Fitting a nanobody to a CSD domain-containing protein

A phenylalanine near the target's N terminus stood at the center of this binding site, surrounded by residues from all three of the nanobody's binding loops (CDRs). The target was a bilaterian protein containing a cold-shock domain (CSD).

Target sequence: KYESISFRSERAAEGPTCKGVVKSFCRQKGHGFIHQEDGKKEDIFVHISDIEGEWVPKEGDHVTFKTVTIPPRNEKLQAVHVVITHLKPGVLHERWDSPVPTSPEKYAD

Starting nanobody: ELQLVESGGGLVQAGGSLTVSCAASGRIPSNLIMGWSRQAPGKERELVAGINSFGRTAYADSVKGRFTISRDNAKNTLYLQMNSLKPEDTAMYYCAADTRGDGRYLSLDSIDYWGQGTQVTVSG

This is the structural model for those sequences.
Amino acid sequence: KYESISFRSERAAEGPTCKGVVKSFCRQKGHGFIHQEDGKKEDIFVHISDIEGEWVPKEGDHVTFKTVTIPPRNEKLQAVHVVITHLKPGVLHERWDSPVPTSPEKYAD
Amino acid sequence: ELQLVESGGGLVQAGGSLTVSCAASGRIPSNLIMGWSRQAPGKERELVAGINSFGRTAYADSVKGRFTISRDNAKNTLYLQMNSLKPEDTAMYYCAADTRGDGRYLSLDSIDYWGQGTQVTVSG
């Protein structure tokens, strides 16, 4: 309805689509990690701004993503264009348009 | 509660530069999304730029490449550096804050605190 601006990563991501399973995601901290499926041992970082779709990721959700290097050192990779392809059954998922849960840490610091 | 006070507006010639500032005070939540909007006479208020609590910035297409938003967390001050100014940029510029969002978007209907505005006039 109203004009909005998006904080999504604008870096073009090229290369093959990767698959993974959400290891963790914290809406308050604004990031999470994905277990990669292709035998890669290192988890890959994802920023909240790079998650597409209507659902907040939960541990065990299956995702696809692209990778980009992390500035300024460009030594590590992060996931972008992250899409949940399968919501883990039996988990109560939140939609992004629901309020961010308030926690004591948000105002106690 | 959160209070926003803008400053730095003025008269500038086309092609010139100007920085406006917004001092935030009061209760400042850790997930604060801030931005700038503007309203020209006879036009609707429009978003210009935003910065989320994670430091990500975003811009309206009309100002991309010319304007830079930044925030000094130690001073709780938001800045908008405006370069290559055009007469079309003439407007009242409003500081905006969204205290409830998760950092994916900034929208006019999600903003819950506004400053009083600072006038920017571009002549020529």

Each candidate in this ranked series added one mutation to the running best. Structures and binding changes alike came from a model's predictions, with nothing measured. Residues are numbered sequentially along each chain, without an antibody scheme.

In the starting model, binder I33, N52, R56, A58 and L106 gathered around that phenylalanine, target F7. The CDR3 backbone ran alongside the target's N-terminal segment, hydrogen bonding to its E3, I5 and F7, while CDR2 reached toward target H47 and D50.

1. N31S, in CDR1, lowered predicted affinity. The asparagine had only grazed target K106, and the serine variant could not be placed reliably on the target. So faint a contact did not explain the loss. The starting design remained the running best.

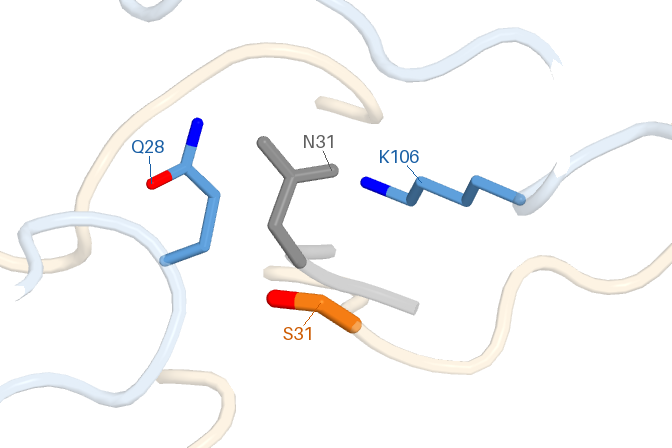
N31S beside target Q28 and K106, with the old side chain in gray, the new one in orange and target residues in blue. Only one of the repeated predictions is pictured each time, with dashes for its possible hydrogen bonds; the text follows the consensus of the predictions, so the two can differ.

2. R104Y, in CDR3, was predicted to destabilize the complex. The arginine had paired its backbone with target F7, rested against I48 and W96, and hydrogen bonded to the backbone of I51 and G53. Tyrosine removed a positive charge near target R8, but gave no dependable pose. Any relief from repulsion was probably outweighed by losing arginine's hydrogen bond donors.

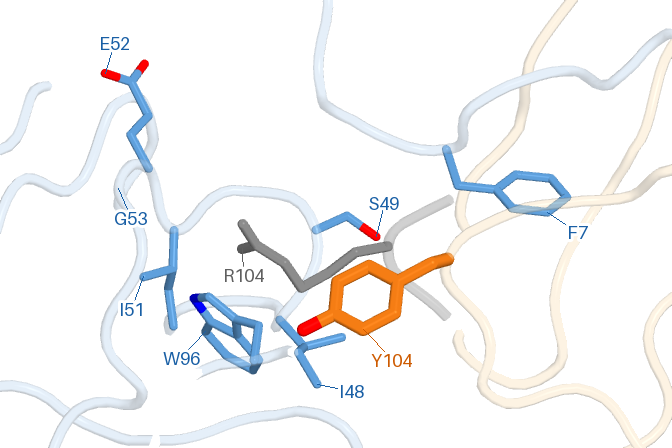
R104Y with target F7, I48, I51, G53 and W96.

3. Predicted affinity was higher with L106F, in CDR3. Phenylalanine kept leucine's backbone hydrogen bond to target I5 and its contact with F7, and also packed against I5. The broader ring plausibly covered this hydrophobic pair better. Elsewhere, binder E46 was no longer near the like charge of target E3, while binder P29 and S107 lost contact with target Y107 and S4, respectively. This candidate became the running best.

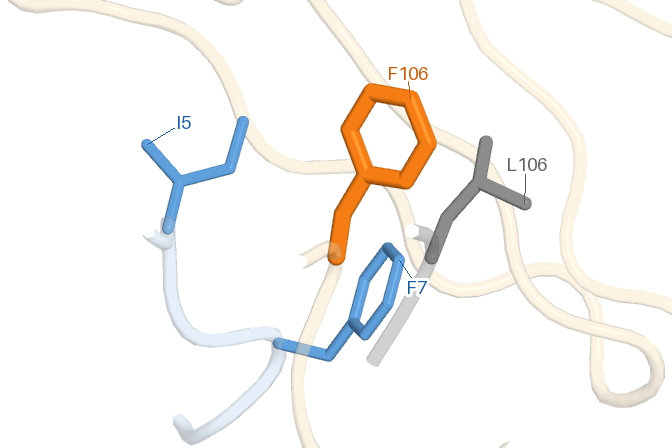
L106F with target I5 and F7.

4. F54I, in CDR2, had a negative predicted effect. The phenylalanine had lain across target K29, G30, H47 and I48, whereas isoleucine reached only H47. Binder R56 gained a hydrogen bond to target S49, but this apparently could not make up for the surface left uncovered by the smaller, branched side chain.

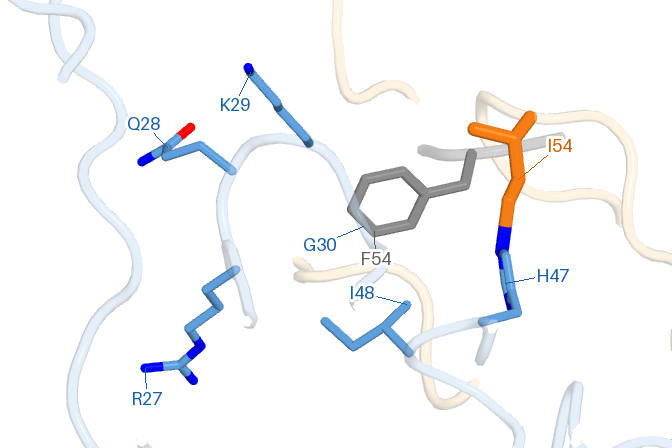
F54I with target K29, G30, H47 and I48.

5. L108K, in CDR3, left predicted affinity about the same. Lysine retained the backbone hydrogen bond to target E3 and added packing and a salt bridge with it. Binder P29 also met target Y107, and binder S30 paired backbones with target K106. These additions brought no clear benefit, perhaps because pairing charges means stripping water from them. The running best kept L108.

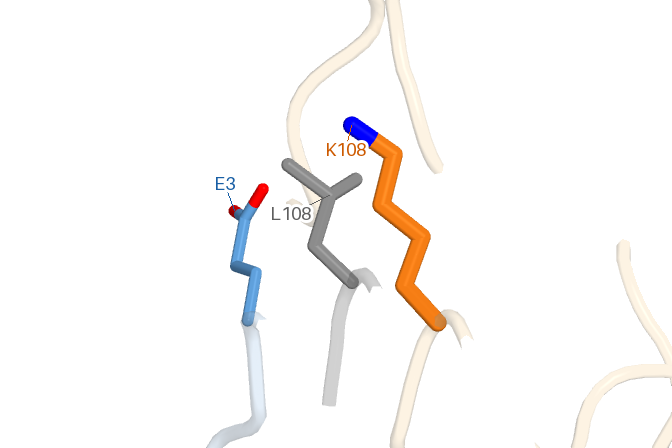
L108K with target E3.

6. With A58E, in CDR2, predicted affinity was far lower. The alanine had nestled against target I5 and F7, and the glutamate variant had no trustworthy bound arrangement. A longer, charged side chain was probably hard to accommodate against these nonpolar residues.

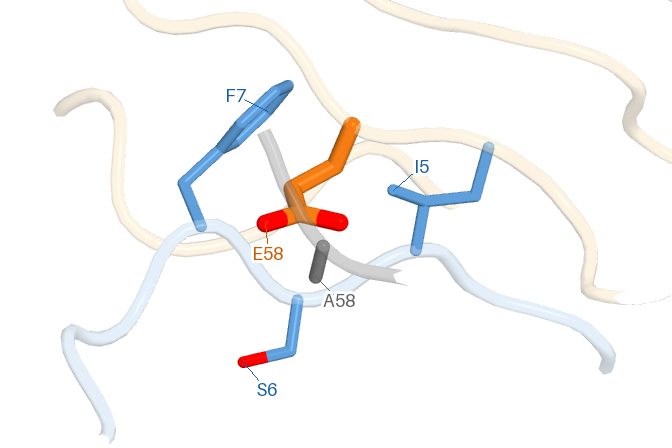
A58E with target I5, S6 and F7.

7. R104Y, now on the design carrying L106F, had a strongly negative predicted effect. Arginine had still been bonded to the backbone of target I51 and G53 and packed against I48 and W96. Tyrosine again left the binder's placement uncertain, suggesting that the added packing at binder position 106 could not stand in for those interactions.

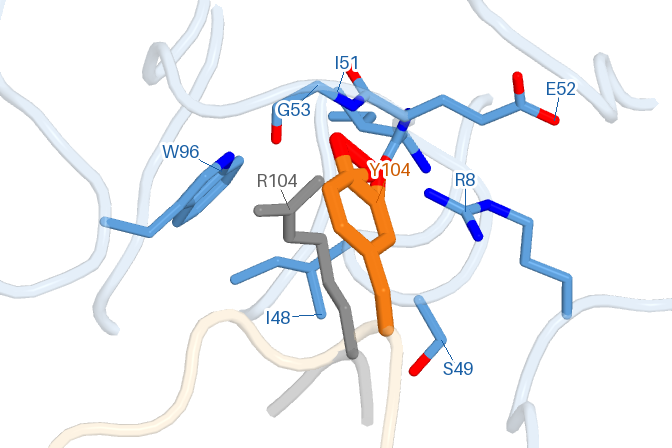
R104Y with target R8, I48, I51, G53 and W96.

8. L108A was predicted to stabilize the complex. Alanine preserved the backbone hydrogen bond to target E3 and packed against that residue. Farther away, binder G26 paired backbones with the target's own A108, and binder R27 formed a salt bridge with target E105 and touched Y107. Lysine had also packed on E3 without a benefit, so the gain may have reflected an easier fit for a small side chain, or the new CDR1 contacts. L108A joined L106F in the running best.

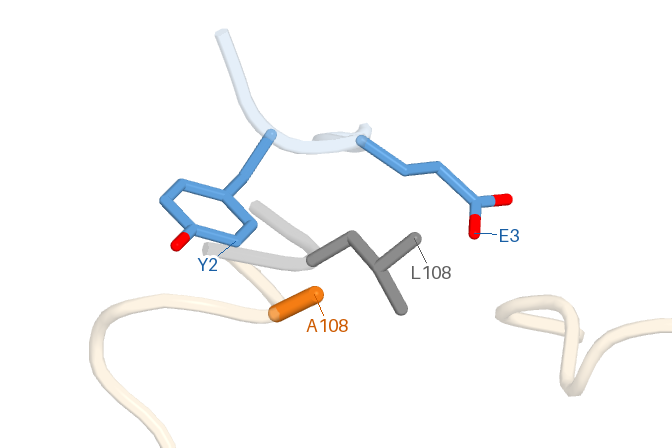
L108A with target Y2 and E3.

9. The predicted effect of S110K, in CDR3, was positive. Serine had made no consistent contact with the target, and lysine only brushed target D97. A loose attraction between opposite charges may have helped, though the contacts alone did not establish a cause. The mutation was carried forward with L106F and L108A.

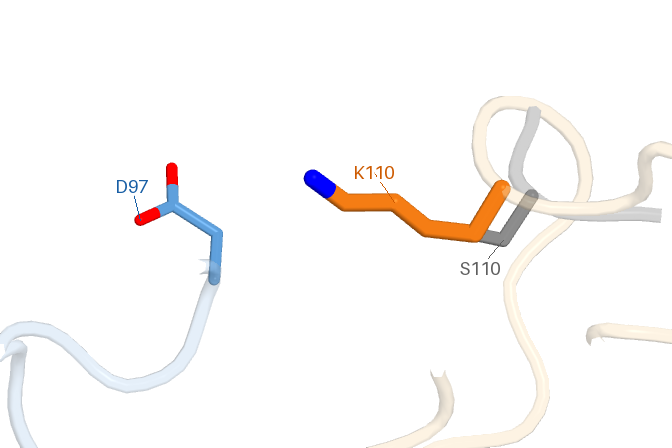
S110K with target D97.

10. R104W sharply lowered predicted affinity. In the running best, arginine linked the backbone of target F7 with that of I51 and G53 while leaning on W96. No reliable complex emerged with tryptophan. Its rigid rings offered ample packing surface, but probably could not reproduce the hydrogen bonding of arginine's guanidinium tip.

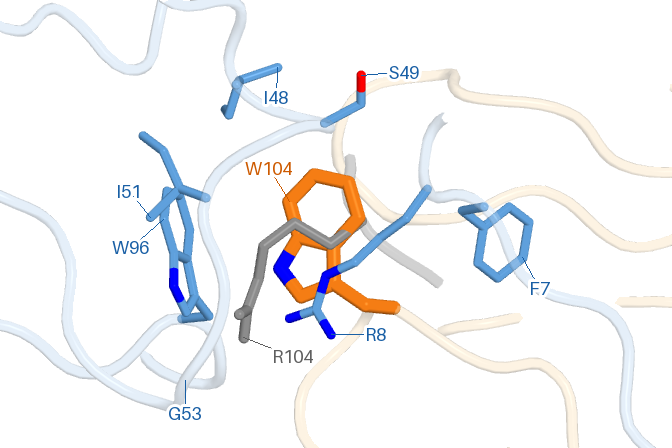
R104W with target F7, I51, G53 and W96.

11. R104F was predicted to destabilize the complex severely. It replaced the same arginine with a side chain unable to donate hydrogen bonds to target I51 or G53, and the binding geometry was left unresolved. Together with tyrosine and tryptophan, it suggested that having target W96 nearby did not make this a good place for an aromatic ring.

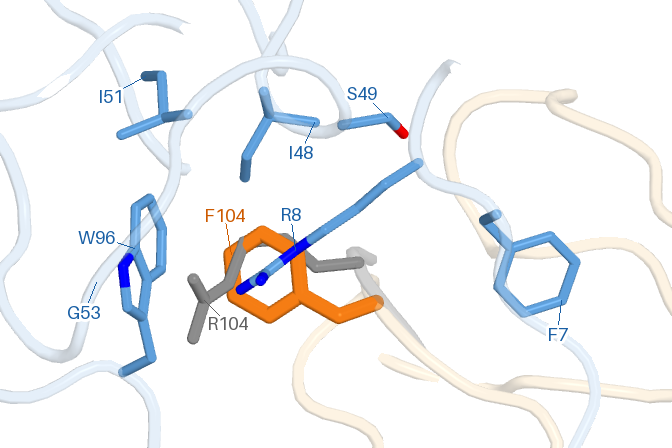
R104F with target F7, I51, G53 and W96.

12. F54E had a large negative predicted effect. Glutamate touched and hydrogen bonded to target H47, but gave up the ring's contacts with K29, G30 and I48. Its neighbors changed too: binder N52 and G103 lost hydrogen bonds to target S49, and binder R56 exchanged its bond to the target F7 backbone for one to S49. Binder D102 gained a salt bridge with target R27 and packing on I48. As with isoleucine, new polar contacts seemed a poor trade for the ring's broad coverage.

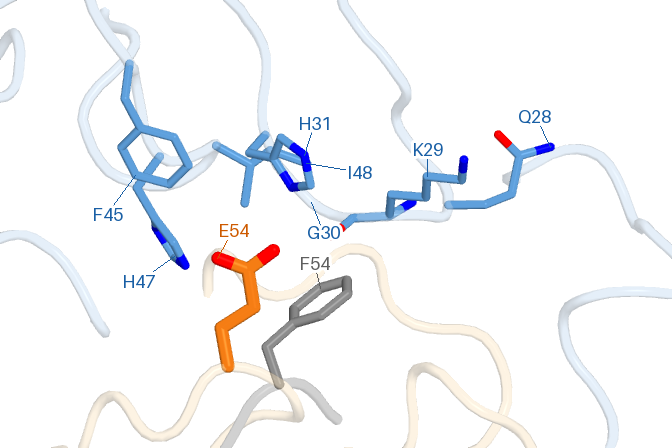
F54E with target K29, G30, H47 and I48.

13. Predicted affinity was much lower with R104K. Lysine conserved the positive charge, yet this candidate had no convincing pose. Charge alone therefore appeared insufficient. Arginine reaches farther and spreads its donors across a flat group, which probably let it engage the backbone of target I51 and G53 together while lying against W96.

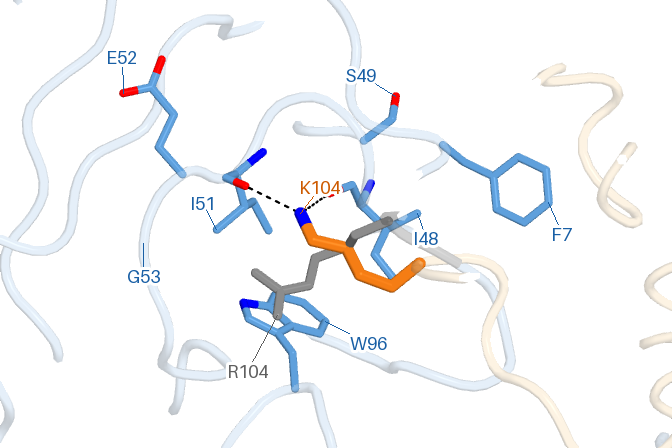
R104K with target F7, I51, G53 and W96.

14. G50L, in CDR2, was predicted to be strongly destabilizing. Glycine had made only glancing contact with target I5 and F7, and the leucine variant could not be positioned with confidence. What looked like room for a hydrophobic side chain may have been clearance needed by the target or by neighboring binder residues.

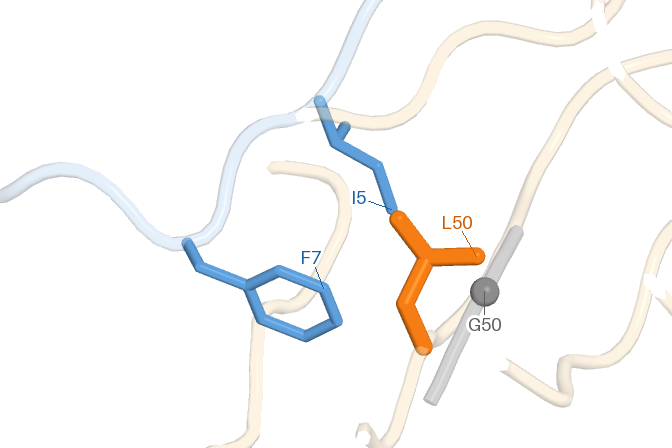
G50L with target I5 and F7.

15. R56H, in CDR2, gave lower predicted affinity. Histidine still packed against target F7 and H47 and added a hydrogen bond to S49, but lacked arginine's salt bridge with D50 and its bond to the F7 backbone. Binder N52 and G103 also lost their bonds to target S49, and binder F54 lost contact with target H47. The shorter, mostly neutral side chain seemed able to supply the packing but not the polar network, and R56 stayed.

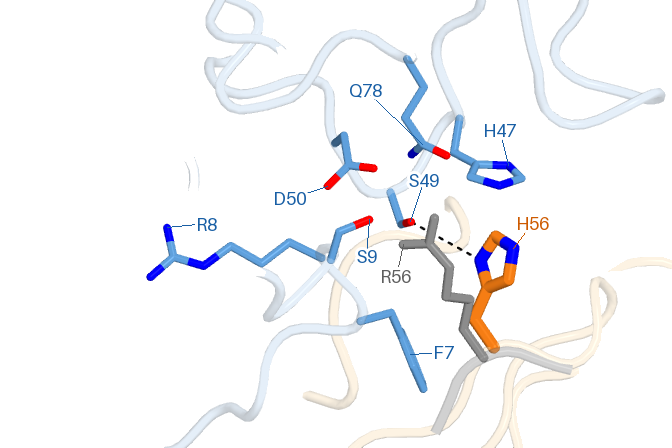
R56H with target F7, H47, S49 and D50.

16. For A58V, the predicted effect was strongly negative. Valine touched target I5 and F7 just as alanine had, but binder F106 lost its packing on target I5, and binder L47 lost contact with target S4. The extra bulk probably disturbed the fit around it. Since both glutamate and valine fared poorly here, size was a likelier shared cause than charge.

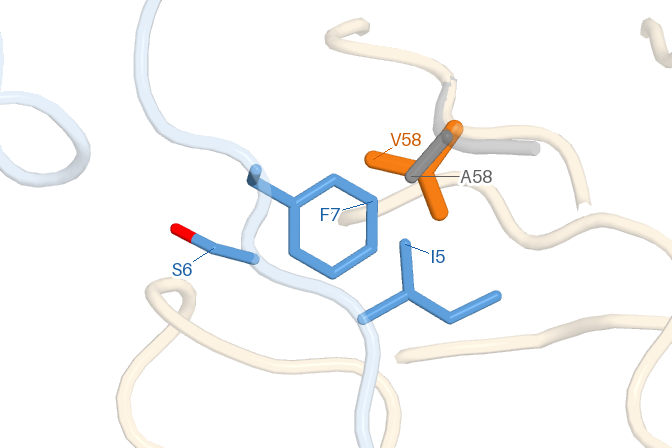
A58V with target I5, S6 and F7.

The best design overall carried L106F+L108A+S110K, all in CDR3. Its predicted affinity was far higher than that of the start, and its interface was modelled with moderate confidence.

Final nanobody: ELQLVESGGGLVQAGGSLTVSCAASGRIPSNLIMGWSRQAPGKERELVAGINSFGRTAYADSVKGRFTISRDNAKNTLYLQMNSLKPEDTAMYYCAADTRGDGRYFSADKIDYWGQGTQVTVSG

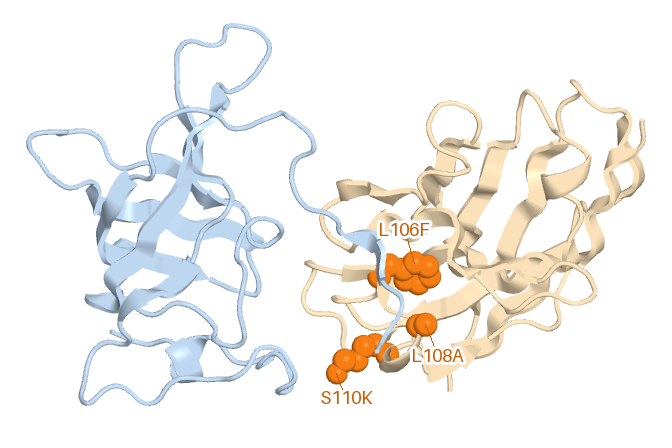
The final complex, with the target in pale blue, the binder in pale orange and the side chains of L106F+L108A+S110K as orange spheres.

The predictions favored a binder that paired its CDR3 backbone with target E3, I5 and F7 through positions 108, 106 and 104. Along that stretch, they preferred alanine at 108, phenylalanine at 106 to cover target I5 and F7, and arginine at 104 to reach the backbone of target I51 and G53. Lysine at binder position 110, near target D97, was also favored, for less certain reasons. In CDR2, the preferred side chains were a broad aromatic ring at 54, spanning target K29, G30, H47 and I48, and arginine at 56, bridging to target D50.

The predictions argued against aromatic rings or lysine at binder position 104, smaller or acidic replacements at 54, histidine at 56 and, without a clear structural reason, serine at 31. They also favored keeping binder G50 and A58 small, since beside target I5 and F7 even hydrophobic additions at those positions came at a large predicted cost.